The surface this nanobody covered was a helical face, hydrophobic in the middle with acidic residues around it, plus a neighbouring strand whose backbone was available for pairing. It belongs to an Opitutae protein, the cytotoxic translational repressor of a toxin-antitoxin stability system. All structures and binding effects here were computed from modelled interfaces, not measured.

Target: MESENAQTLSRRARGLYQVTFSDHSMRELNKLPVENQLDLVDKISNVTPAQLSEPDEAIGRFHREGITYYRVRAGDFRCYFEIKGDTLYAHYILHKNSLTDFIYRNKLPVTTETMVEQHKSFWKYLETLKKNDPS

Starting nanobody: QVQLVESGGGLVQAGGSLRLSCAASGFRSSIIMMNWFRRAPGKEREFVAAIRWSSGEWFYTDSVQGRFTISRDHAKNTVSLQMNSLRPEDTAVYYCAALSQDGFNVKPYWGQGTRVTVSA

Computed backbone of the complex, before any changes:
């Protein structure tokens, strides 16, 4: 407890979040190509409140059913997360091809990834990924 | 406290060899992966090699395949990178990196880096 609490306080003083992965996103992280796992975790771990209040190309922000979700990109991968107090809670990790595949299968106009991420049906799709996890 | 300490960098002529080492200490959680990354002058950090800590499964970027070998020593908590047939374009600061896991928390750690210079 003491070392874990001390580490959390140190990150808070530096303006960084405590990063936690859901059961689903942890499984997805473990499936990533090895070269991408550290890069993704590193990018998530260095997210600051300033970046979230002023999104740029690297950070998307989306509102869904009263909750604010964010997306960070790490190469070909995207991590979708929420902020809960001083915790960054990672919900989903996807390869960019999953977004492309979603566009194609749903016959959406060829547009930007950000436009796909605004569709309610995309977020329903993400929720189905949790249902496919082993119990 | 967690530490990653690299060693083995230096100056070598093209065609030569170097062996990098990275000793991990102070981890209270499980190391799941050890990595080597490099940063050449004026360029972004790039992946070089990785080893999955439990299985020993290894991975390399295309430009080093067949020339570099990553290996691990569980007893010493050490990862090594044997670098053969070195080329001037391999000149970079080489960083050891680790992923550790404690329940749902996955944390990255970086070493300070060791410089490798390959002269023509």
């Amino acid at each position: 407890m003491e070392s874990e609490n001390a580490q959390t306080l140190s990150r808070r003083a530096r303006g960084l979040y405590q990063v936690t992965f859901s059961d689903h996103s942890m499984r997805e992280l473990n499936k990533l190509p090895v070269e991408n796992q550290l890069d993704l975790v590193d990018k998530i771990s260095n997210v600051t409140p300033a970046q979230l209040s002023e999104p740029d190309e690297a950070i998307g922000r989306f509102h869904r059913e009263g909750i604010t979700y964010y997306r960070v990109r790490a190469g070909d991968f995207r991590c979708y997360f929420e902020i809960k107090g001083d915790t960054l809670y990672a919900h989903y990790i996807l390869h960019k091809n999953s977004l492309t595949d979603f566009i194609y299968r749903n016959k959406l106009p060829v547009t930007t990834e950000t436009m796909v991420e605004q569709h309610k049906s995309f977020w329903k799709y993400l929720e189905t990924l949790k249902k496919n996890d082993p119990s | 406290q967690v530490q990653l300490v690299e060693s083995g960098g230096g100056l070598v002529q093209a065609g030569g060899s170097l062996r990098l080492s990275c000793a991990a200490s102070g981890f209270r959680s499980s190391i799941i992966m050890m990595n080597w990354f490099r940063r050449a002058p004026g360029k972004e950090r790039e992946f070089v090699a990785a080893i999955r800590w439990s299985s020993g499964e290894w991975f390399y970027t295309d430009s080093v395949q067949g020339r570099f070998t990553i290996s691990r020593d569980h007893a010493k908590n050490t990862v090594s990178l044997q670098m053969n047939s070195l080329r001037p374009e391999d000149t970079a600061v080489y960083y050891c990196a680790a992923l550790s896991q404690d329940g749902f928390n996955v944390k990255p750690y970086w070493g300070q880096g060791t410089r490798v210079t390959v002269s023509a």

At the start, the binder's N35, F37, A97, L99 and W110 surrounded target L38, while CDR3 reached across to the strand. Each mutant was compared with the parent, meaning the best design up to that point.

The first mutation, N105R, replaced a CDR3 asparagine that hydrogen-bonded to Q18 and T20 on the target strand. Predicted affinity increased relative to the parent, and the mutation was kept. The arginine only grazed target Q18, V19 and T20, so the contacts did not explain the gain.

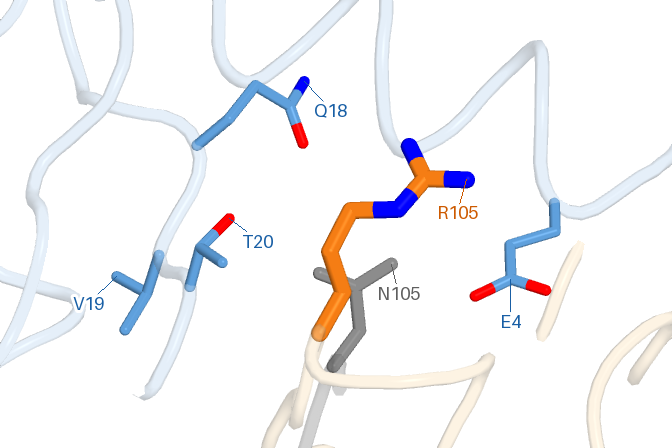
N105R beside target E4, Q18, V19 and T20, with the old side chain gray, the new one orange and target residues blue. Dashes in these pictures mark polar contacts in a single prediction; the text counts only contacts that most of the models share.

L99Y changed the CDR3 leucine lying against Q37, L38 and V41 of the target helix. As a result, computed affinity fell sharply, and leucine stayed. The mutant could not be placed reliably on the target. A long, rigid ring with a hydroxyl probably fitted this mostly nonpolar spot poorly.

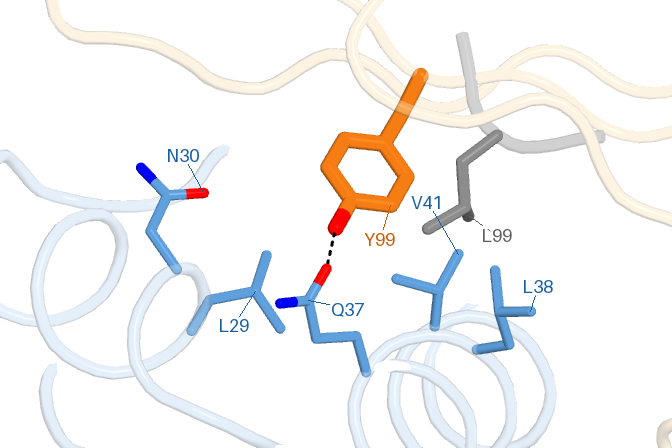
L99Y with target L29, N30, Q37, L38 and V41.

Q101L swapped a CDR3 glutamine that rested on target M26. With leucine introduced, binding was predicted to weaken greatly, so the parent stood. No dependable pose emerged. Leucine looks like a natural partner for methionine, but glutamine's reach or polar tip may have mattered to the loop.

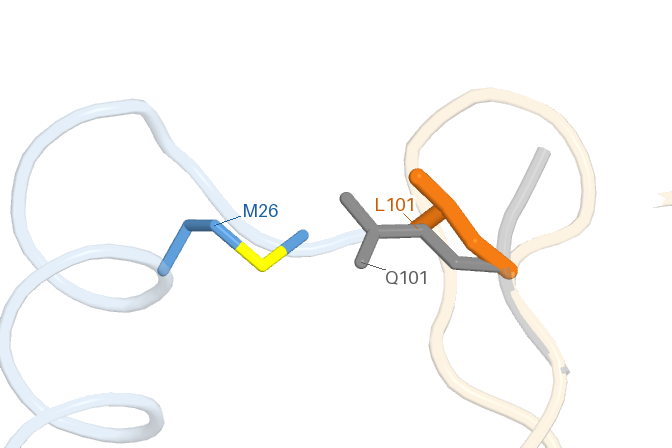
Q101L laid onto the parent's pose, beside target M26.

F59L altered the CDR2 phenylalanine that covered target V34. This went down as a large predicted regression and was dropped. The binding mode became uncertain; my reading is that the smaller leucine could not replace the ring's broad face.

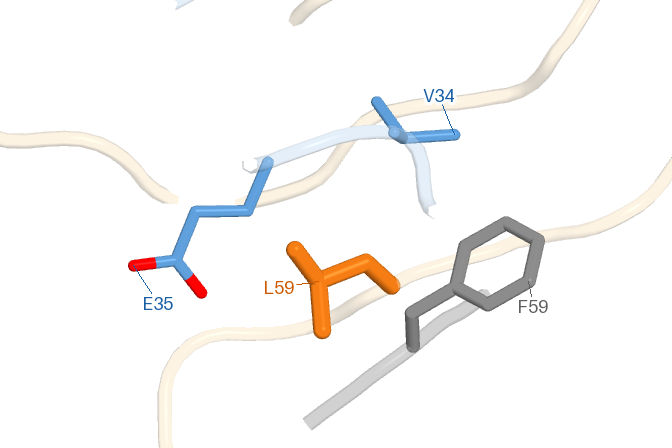
F59L with target V34 and E35.

V106Y enlarged the CDR3 valine nestled among target F21, M26 and V41. In that event, affinity was expected to decrease steeply, and valine was retained. There was no trustworthy pose to inspect, but this parent may have been unable to accommodate the extra bulk.

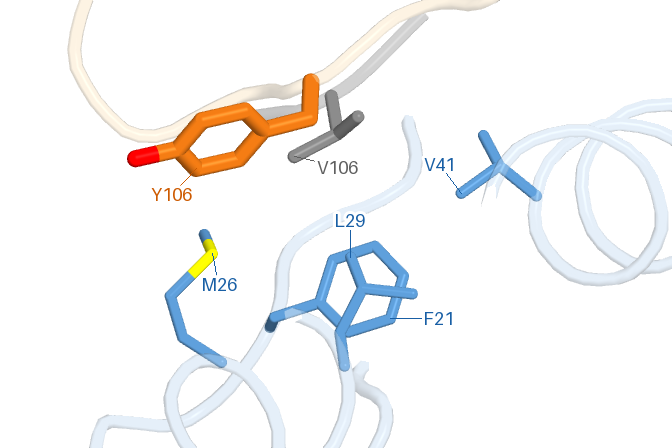
V106Y laid onto the parent's pose, with target F21, M26, L29 and V41.

K107N shortened a CDR3 lysine that only brushed target Q18 and V41. When it was applied, modelled binding strengthened greatly, and this mutant became the parent. The asparagine hydrogen-bonded to target Q18. A short amide likely suited that partner better than a long, flexible, charged chain that made little contact.

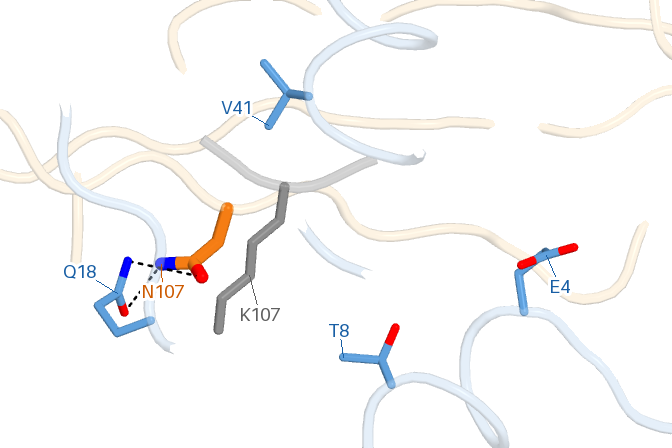
K107N with target E4, T8, Q18 and V41.

R105N put asparagine back in place of the binder's arginine, which by now leaned on target Q18. Against the parent, predicted affinity was maintained, and arginine stayed. The asparagine touched target Q18 and hydrogen-bonded to T20. Arginine's earlier advantage apparently depended on its surroundings, fading once the binder had N107.

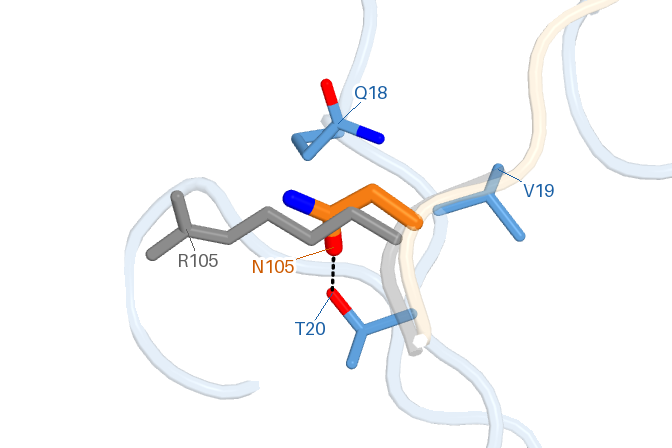
R105N with target Q18, V19 and T20.

The next mutant combined R28V and M33L in CDR1, W58T in CDR2 and D102L in CDR3. Of the old residues, only M33 had a steady contact, with target V34. As a result of the set, computed affinity increased, and all four were carried forward. Binder L33 still met target V34, binder L102 now lay against target E4, and the other two made no lasting contact. Removing a negative charge near a glutamate may have helped, but no mutation was tested alone, so none can take the credit.

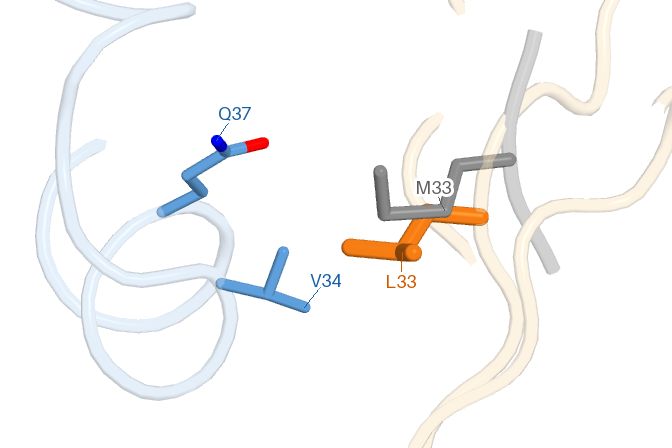
M33L with target V34 and Q37.

F104Y added a hydroxyl to a CDR3 residue that sat against target F21, S22, D23 and M26 and shared a main-chain hydrogen bond with F21. With tyrosine introduced, binding was predicted to stay about the same, and the parent was unchanged. Those contacts survived, joined by a hydrogen bond to target D23. The new bond perhaps only repaid the cost of displacing water.

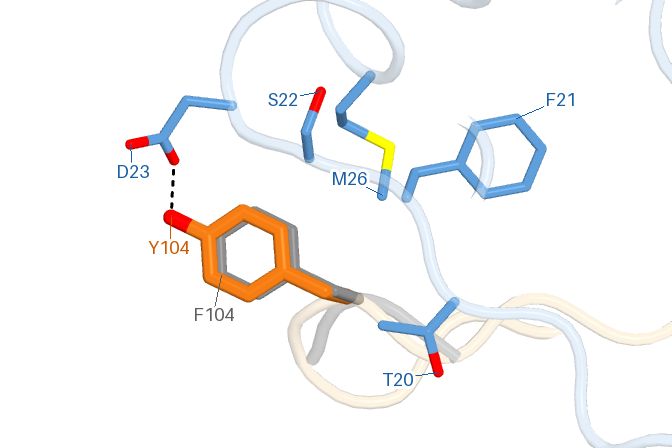
F104Y with target T20, F21, S22, D23 and M26.

F104R put a positive charge in place of that same ring, which lay along target F21 to D23 and M26. The predicted verdict was no real change, so phenylalanine remained. Arginine kept the backbone bond, touched target T20 and F21, and formed a salt bridge with D23. Charge pairing plausibly made up for the lost ring packing.

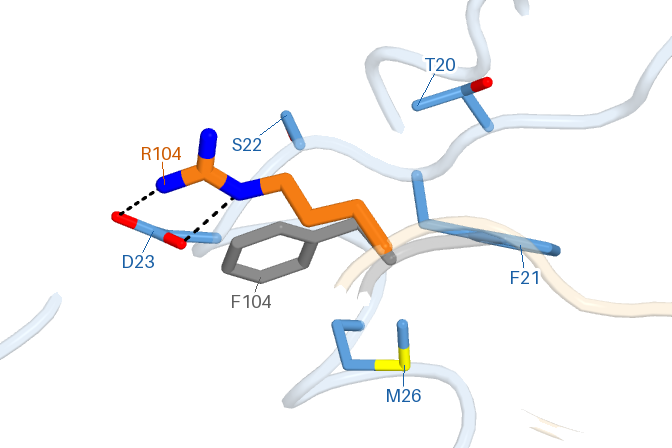
F104R with target T20, F21, S22, D23 and M26.

N35M replaced the binder's CDR1 asparagine next to target L38. Here affinity was expected to stay put, and the mutation was not kept. Methionine also met target L38, but binder A97 lost its contact with that leucine, suggesting that one contact had simply been traded for another.

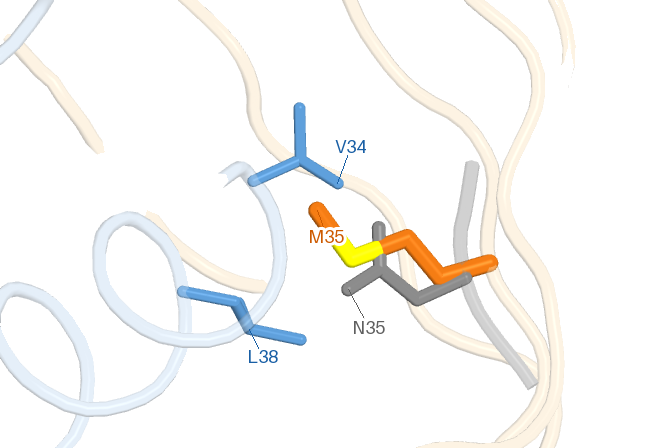
N35M with target V34 and L38.

L102P changed the CDR3 leucine resting on target E4. When it was applied, modelled binding weakened, and leucine stayed. Proline still touched target E4, and binder V106 even gained a contact with target L29, so the contacts did not account for the loss. Proline's restricted backbone may have strained the loop.

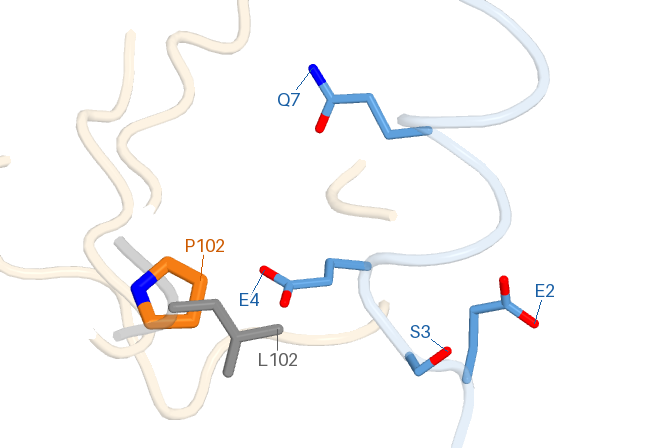
L102P with target E2, S3, E4 and Q7.

R105I removed a CDR3 arginine that, in this parent, lay against target E4 and Q18, made a salt bridge with E4, and hydrogen-bonded to T8 and the E4 backbone. Predicted affinity following the swap matched that of the parent, which was retained. Isoleucine kept the packing on target E4 and Q18, while binder N107 gained a hydrogen bond to target Q7. Either that compensated, or arginine's polar contacts were worth less than they looked.

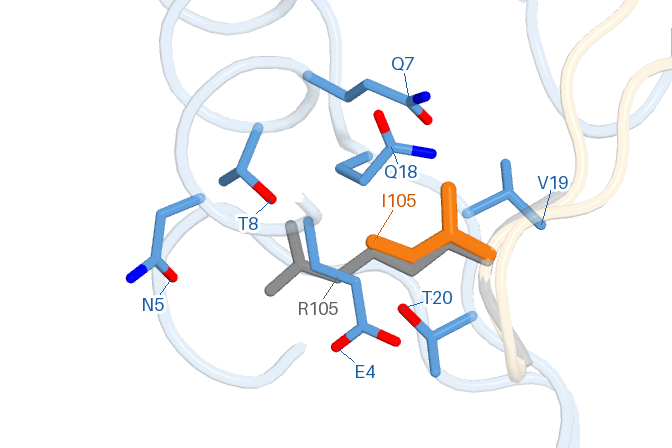
R105I with target E4, N5, Q7, T8, Q18, V19 and T20.

F104N exchanged the CDR3 ring covering target F21, S22, D23 and M26 for a small amide. Computed affinity held, and the parent stayed in place. Only the backbone bond to target F21 remained. Every residue tried here shared that bond, which suggests the main chain mattered more than the side chain.

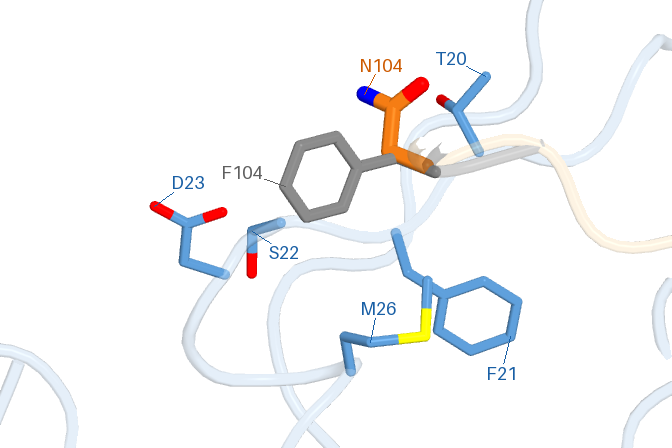
F104N with target T20, F21, S22, D23 and M26.

Another mutant combined S29E in CDR1, R52G in CDR2, and L102F and G103T in CDR3. In the parent, S29 had no steady partner, R52 skimmed target V34 and Q37, L102 rested on target E4, and G103 grazed target M26. With all four introduced, binding was predicted to weaken severely, and none was kept. The complex could not be modelled with confidence. Adding a glycine to one loop and removing one from another could have reshaped both, but the blame could not be assigned.

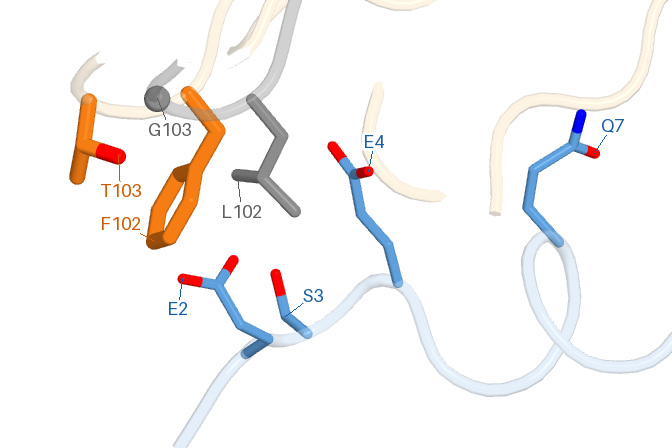
L102F and G103T with target E2, S3, E4 and Q7.

V106Y was then tried on the current parent, whose valine contacted target F21, M26 and V41 and shared a backbone hydrogen bond with V19. This time affinity was expected to stay about level, and valine was retained. Tyrosine preserved those contacts and reached target L29, while binder Q101 lost target M26 and binder P108 lost target V41. The mutations adopted since the earlier attempt may have anchored CDR3 well enough to tolerate the ring.

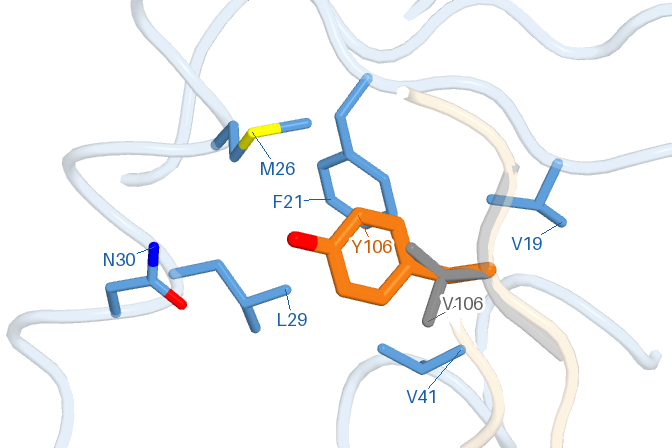
V106Y with target V19, F21, M26, L29, N30 and V41.

The best design overall carried R28V, M33L, W58T, D102L, N105R and K107N. It was predicted to bind far better than the start, with a confidently modelled interface.

Best design: QVQLVESGGGLVQAGGSLRLSCAASGFVSSIILMNWFRRAPGKEREFVAAIRWSSGETFYTDSVQGRFTISRDHAKNTVSLQMNSLRPEDTAVYYCAALSQLGFRVNPYWGQGTRVTVSA

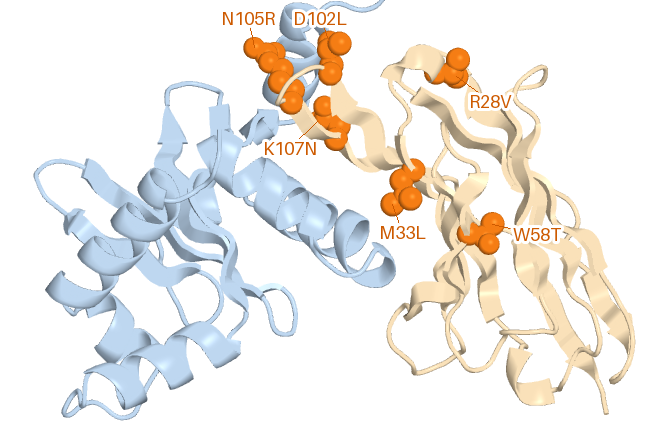
The whole final complex, with the target pale blue, the binder pale orange and side chains that differ from the start as orange spheres.

For this target, the predictions favored a close-fitting, largely hydrophobic cover over the helix: binder L99 on target L38 and V41, and the aromatic binder F59 on target V34. The binder's F37 and W110 also enclosed target L38, and its R45 paired with target D39 and D42, though those three were never varied.

Along the strand, they favored backbone pairing from binder positions 104 and 106 to target F21 and V19, with a short amide at binder 107 facing target Q18. That asparagine gave the largest predicted gain from a single mutation. Binder positions 104 and, in later parents, 105 accepted quite different side chains, and extra polar contacts there brought no clear benefit. Compact valine was the safer choice at 106, where tolerance of tyrosine depended on the parent. The binder changes the predictions argued against were tyrosine at 99, leucine at 59 or 101, proline at 102, and the combination of S29E, R52G, L102F and G103T.